The target is a PemK/MazF family toxin from a type II toxin-antitoxin system, or possibly one domain of it. Its binding site spans a helix near the C-terminus, several strands and adjoining loops. The binder is a nanobody, numbered sequentially along its chain rather than by an antibody scheme. All structures and binding effects here are computed, not measured.

Target sequence: MNEWEIWLAKVSFEDNPNVIKNRPVLILQNNTAIFISAKITSHAPRNDFPGEYKIIEWETAGLKKESTIRLSKLLPLQKQDFIHKLGKLQALDQFNVQRLLKQLYS

Starting nanobody: EVQLVESGGGLVQAGGSLRLSCAASGSIGVLFRMRWYRQAPGKQRELVASIFLTFIKNYVDSVKGRFTISRDNAENTLYLQMNSLKPEDTAVYYCWDDDVTNIENQYWGQGTQVTVSS

Folding the sequences together gives this model.
């Protein structure tokens, strides 16, 4: 599991942490035991929330439909939370995500 | 809970170099943003350098070109390479980190003294 890879992973929900669903996630940082990740959704970006990034090259990245990365609330996932690799975020999207992350967290 | 321990400080002549380290222990997988701060006697603590996701680095103007921040995610260690040291760099240097799950949780080291003589 490497940075910029997209994996299907078990993710608990913010509103109900007892609900665990399988969702695509983007791996942003490998801290060995913990992988700081961002959830990916097929919903359009939410205009009233920061850090909503619409993926440009989603099909090449291994996703089945247009998708949004939610960068405003990152997730600490463990190795056992990851199910299988879907693909990798492409270079244009990596650049745009890095720029948005700098704005959100610098 | 995360504990941060700085090391590598000391007495050095102007123009010299030091390398500071900050070793993290405890629940270190949640470490998110990392920074070096410094506090000179009688002054407020100031940000020196910051690093985010190994590739976003920022420096206060007074240290640009002289100091380099880096981190080793595998060892969970933060570094500050300090070159061309000046007497005004004399301070206690502090390592700072926050928690990706709750950014209100911030962790500070106890600090390491850097003294630059003319």

The target's helix presents Q98, L101, K102 and Y105. Its strands contribute W4, L28, Q29, I34, I36 and P76, and its loops E3, N31, L74 and S106. Every change below is in the nanobody, and each mutant is built on and compared with the running best, initially the starting design.

The first mutant is F32L+R33K+F52L. In CDR1, F32 lies against target L74 and Y105, while R33 rests on Y105 and hydrogen-bonds to its backbone. F52 in CDR2 contacts target L101 and Y105. Predicted binding is greatly reduced, and no reliable pose emerges. Altering three neighbors of the same tyrosine may remove too much of its support at once.

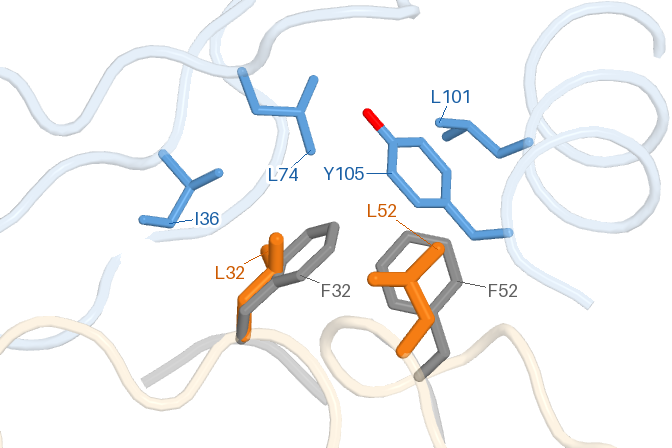
F32L and F52L near target I36, L74, L101 and Y105, with old side chains gray, new ones orange and target residues blue. In every panel, a dashed line is a polar contact in that particular model; the description keeps to bonds found in a majority of the models.

Next comes F52Y+I56R+T101S. F52 and I56 share target L101, with I56 also reaching K102, and T101 in CDR3 touches target P76. This mutant ranks far worse, and its placement is uncertain. An arginine at 56 would put positive charge beside the target's lysine, a plausible but unisolated cause.

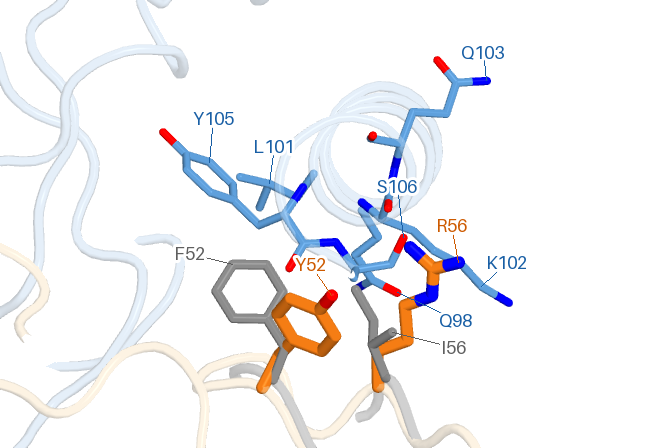
I56R and F52Y, laid onto the earlier design's pose, near target Q98, L101, K102 and Y105.

L31S+F32N+R35M alters CDR1. The backbone of L31 hydrogen-bonds to target N31, F32 covers L74 and Y105, and R35 grazes S106. The calculation disfavors the mutant and settles on no dependable pose. Asparagine is a small, polar substitute for a ring facing hydrophobic surface, which may contribute.

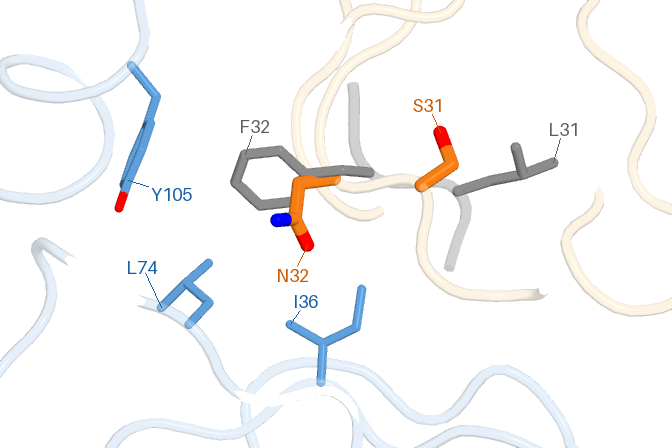
F32N and L31S beside target I36, L74 and Y105.

T54H+I103L changes two residues with little hold on the target: T54 in CDR2 only brushes Q29, and I103 in CDR3 has no consistent partner. Predicted binding is improved, and this becomes the running best. H54 lies against target E3 and hydrogen-bonds to it, binder L53 gains a backbone hydrogen bond to Q29, and L103 lightly touches Y105. Histidine is longer than threonine and can donate a hydrogen bond to a carboxylate, so it is the likelier contributor.

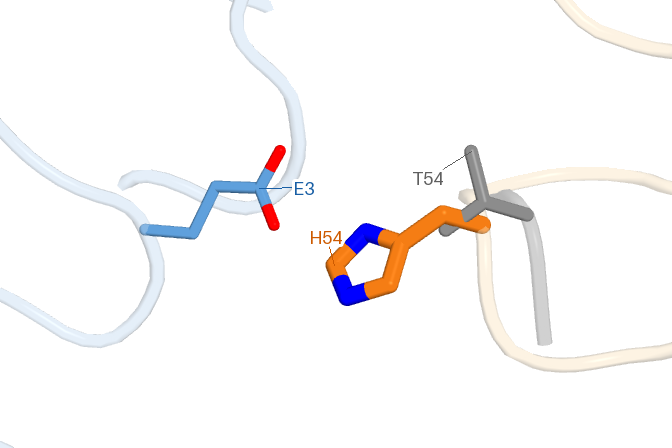
T54H next to target E3.

In F32L+R33H+I56L, the first two changes replace residues lying on target Y105, and the third replaces one lying on L101 and K102. The mutant is predicted to bind far worse, with no trustworthy pose. As in the first mutant, R33 is gone, and histidine may be too short to reach the backbone of Y105.

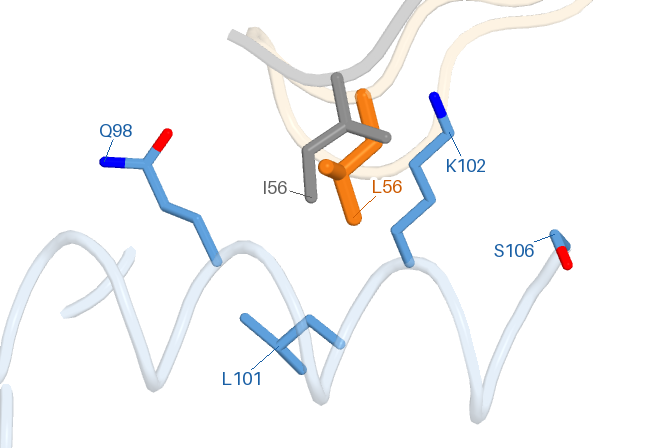
I56L among target Q98, L101, K102 and S106.

Now consider F52I+N58D+V100L. F52 contacts target L101 and Y105, N58 in CDR2 hydrogen-bonds to K102, and V100 in CDR3 now only skims I36, L74 and P76. The mutant ranks better, and all three changes are carried forward. I52 keeps Y105, D58 sits against K102, and L100 settles onto I36 and L74. Elsewhere, binder L53 gains target I36 but loses L101 and its bond to Q29, which H54 now touches and framework N73 hydrogen-bonds; binder T101 leaves P76. Leucine's longer reach into a hydrophobic patch and aspartate's charge near a lysine could both help.

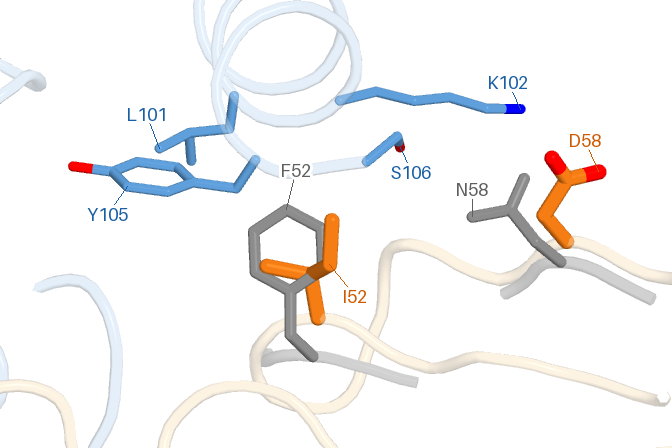
F52I and N58D near target L101, K102, Y105 and S106.

The next mutant is L31S+F32L+N105L. L31 makes its backbone bond to target N31, F32 spans L74 and Y105, and the binder's N105 in CDR3 has no lasting contact. The calculation favors it, making it the running best. S31 grazes target I36, L32 retains Y105, and L105 stays out of steady contact. Binder G29 and R71 also lose hydrogen bonds to target N31, while V30 comes to rest on I34 and I36. CDR1 seems to resettle, trading polar contacts for hydrophobic ones. L31S and F32L both appeared in disfavored mutants, so a change cannot be judged apart from its companions.

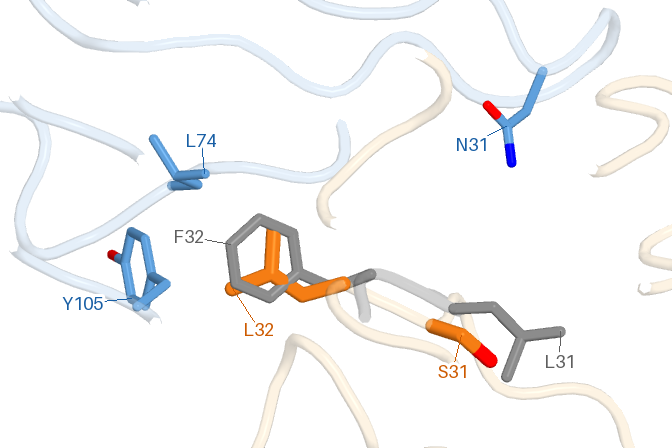
F32L and L31S near target N31, L74 and Y105.

L32I+D58S replaces the leucine on target Y105 and the aspartate against K102. Predicted binding is reduced. I32 reaches both L74 and Y105, but S58 has no stable partner, and binder R33 loses its bond to the Y105 backbone. Those two losses probably outweigh the added contact.

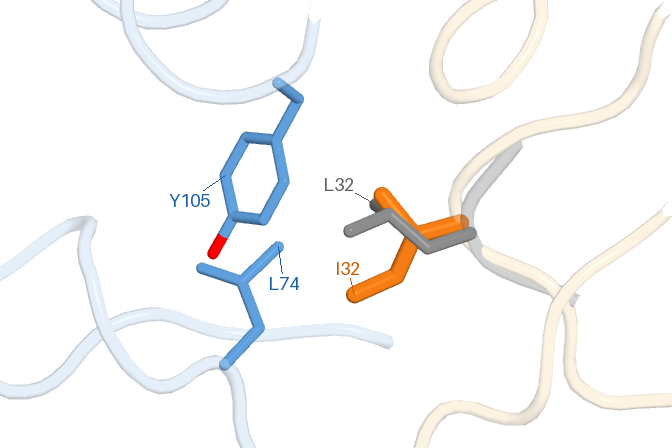
L32I beside target L74 and Y105.

With R33N+I56R, the positions in question are R33, bonded to the backbone of target Y105, and I56, which now spans Q98, L101 and K102. The mutant is strongly disfavored and cannot be placed with confidence. Asparagine lacks arginine's reach, and R56 again would bring like charges together. Either could be responsible.

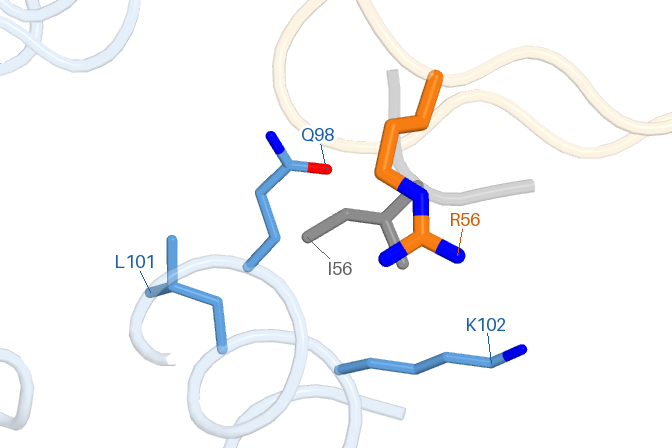
I56R near target Q98, L101 and K102.

L32Y+H54N+D58E involves three parts of the site. L32 touches target Y105, H54 lies against and hydrogen-bonds to both E3 and Q29, and D58 meets K102. It ranks far worse. Yet Y32 contacts L74 and Y105, N54 keeps both hydrogen bonds, and E58 forms a salt bridge with K102 and a hydrogen bond to S106. Binder L53 and F55 also gain target L101. Apart from lost packing against E3, the contacts do not explain the result.

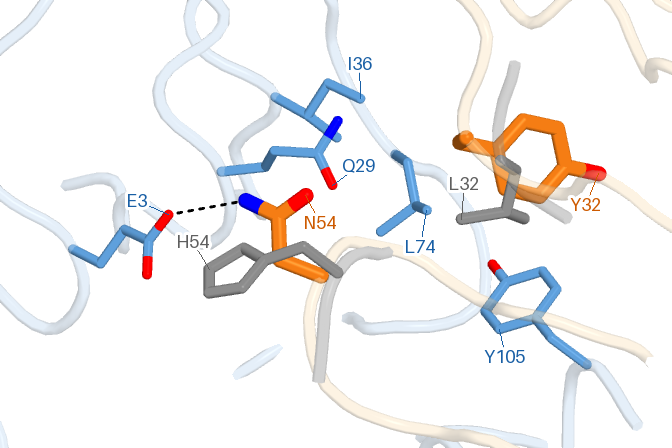
H54N and L32Y with target E3, Q29, I36, L74 and Y105.

F55W+I56L changes adjacent CDR2 residues: F55 rests on target W4 and Q98, and I56 on Q98, L101 and K102. Predicted binding drops sharply. W55 adds L101, L56 loses Q98, and binder H54 gains a hydrogen bond to Q29 but no longer lies against E3. The larger ring or the differently branched leucine may nudge the loop out of position.

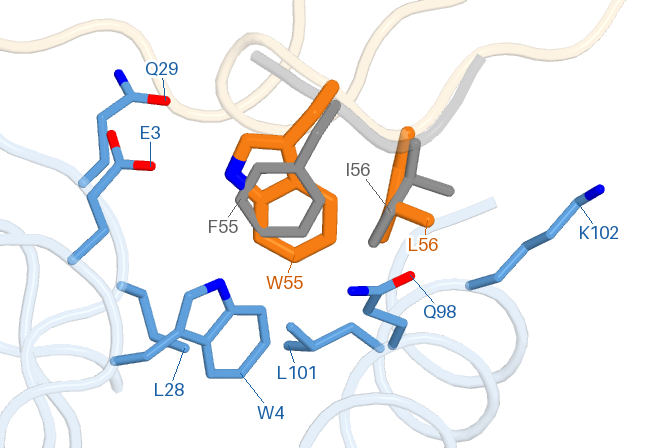
F55W and I56L near target E3, W4, Q29, Q98, L101 and K102.

L32I+I52V+L53I exchanges aliphatic residues. L32 and I52 both touch target Y105, and L53 contacts L28, Q29 and I36. This mutant is predicted to bind much worse. I32 adds L74 and V52 keeps Y105, but I53 retains only Q29, and binder H54 stops packing against that glutamine. Isoleucine branches closer to the backbone than leucine and may be unable to reach L28 and I36.

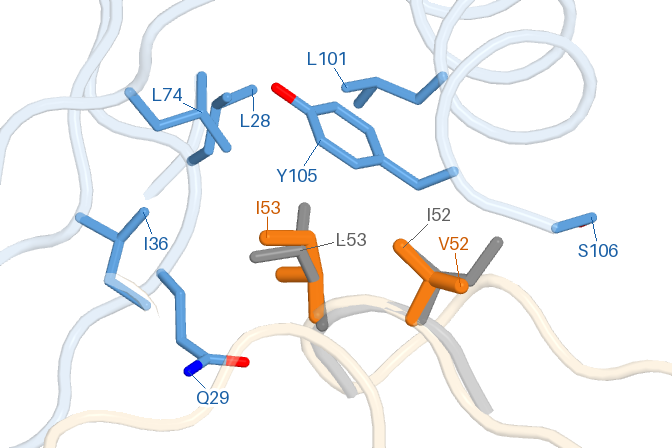
L53I and I52V near target L28, Q29, I36 and Y105.

In I52M+L100F, the old residues contact target Y105 and the I36, L74 and P76 patch, respectively. The calculation heavily disfavors the pair. M52 still meets Y105, F100 keeps the patch and adds L75, and binder V30 gains target N31. Nothing in these contacts accounts for the drop, though a crowded ring or a more flexible methionine might.

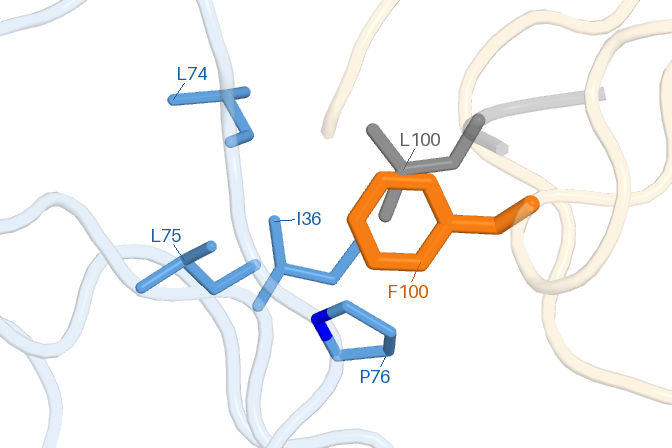
L100F against target I36, L74, L75 and P76.

S31Q+R35M+D58E follows. S31 just brushes target I36, R35 is at the edge of Y105 and S106, and D58 lies against K102. Predicted binding is greatly reduced, and the pose is unresolved. Both mutants containing R35M lack a reliable pose, so this arginine may matter more than its light contacts suggest.

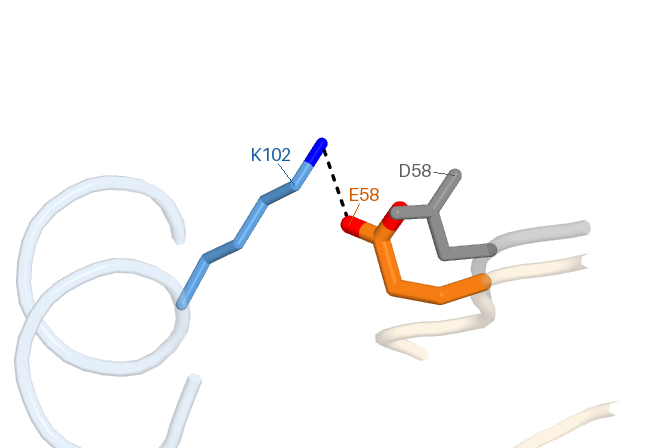
D58E beside target K102.

I52L+H54S+K57P stays within CDR2, where I52 touches target Y105, H54 engages E3 and Q29, and K57 grazes K102. The mutant ranks far below the running best. L52 adds L101 and P57 still grazes K102, but S54 bonds only to Q29. Binder R33 no longer lies against Y105, and L100 loses P76. Serine is probably too short for E3, and proline may also strain the loop.

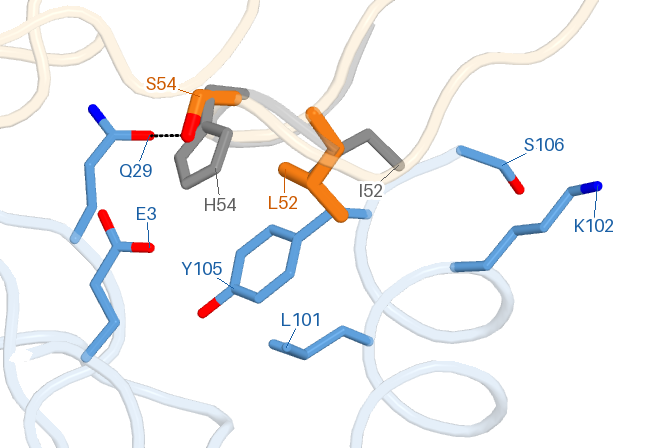
I52L and H54S with target E3, Q29, L101 and Y105.

In V30Y+L32I+L103P, V30 starts on target I34 and I36, while L32 and L103 both rest on Y105. The mutant is predicted to bind worse. Y30 trades I36 for P76, I32 contacts I36, L74 and Y105, and P103 falls out of steady contact. Binder G29 regains its bond to target N31, but L100 loses I36. Rearranged packing around I36 and thinner cover of Y105 are plausible costs.

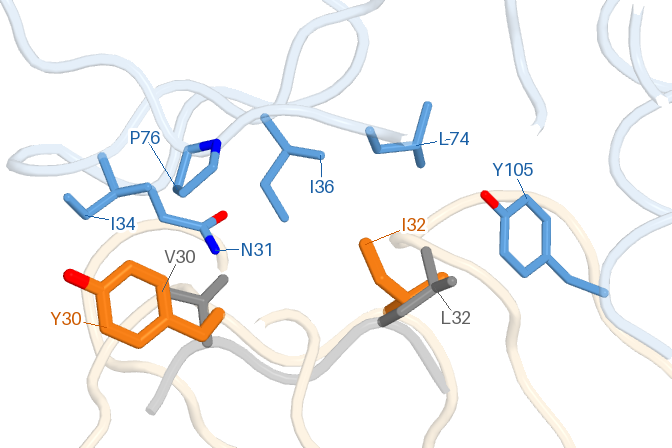
V30Y and L32I near target N31, I34, I36, L74, P76 and Y105.

The best design overall is therefore the one carrying L31S+F32L+F52I+T54H+N58D+V100L+I103L+N105L. It ranks far better than the start, and its predicted interface is confident.

Final nanobody: EVQLVESGGGLVQAGGSLRLSCAASGSIGVSLRMRWYRQAPGKQRELVASIILHFIKDYVDSVKGRFTISRDNAENTLYLQMNSLKPEDTAVYYCWDDDLTNLELQYWGQGTQVTVSS

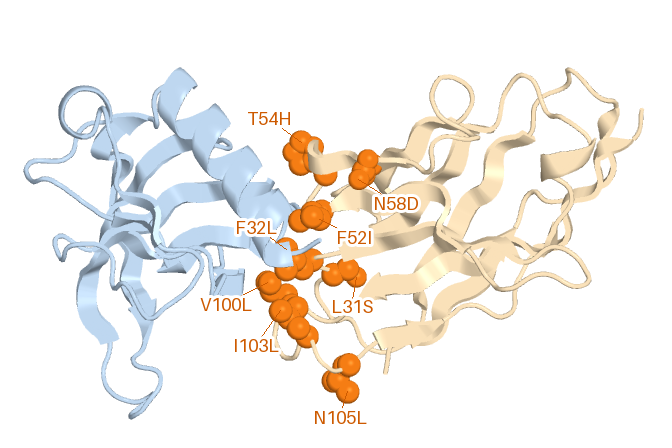
The final complex, with the target pale blue, the binder pale orange and side chains that differ from the start as orange spheres.

Because the changes always come in groups, the preferences at single positions are inferences. The predictions favor surrounding target Y105 with aliphatic side chains, here binder L32, I52 and L103, together with an arginine at 33 that reaches its backbone. On the target's I34, I36, L74 and P76 patch, they favor the moderate bulk of binder V30 and L100. In CDR2, they favor leucine at 53 for target L28, Q29 and I36, histidine at 54 for E3 and Q29, phenylalanine at 55 for W4 and Q98, isoleucine at 56 along the helix, and aspartate at 58 beside K102.

The disfavored mutants suggest what to avoid: replacing binder R33 or R35, placing arginine near target K102, and putting larger aromatic rings at binder positions 30, 55 or 100. Even swaps between leucine and isoleucine need care. The calculation appears to reward side chains of the right shape and reach, and added contacts alone do not ensure better predicted binding.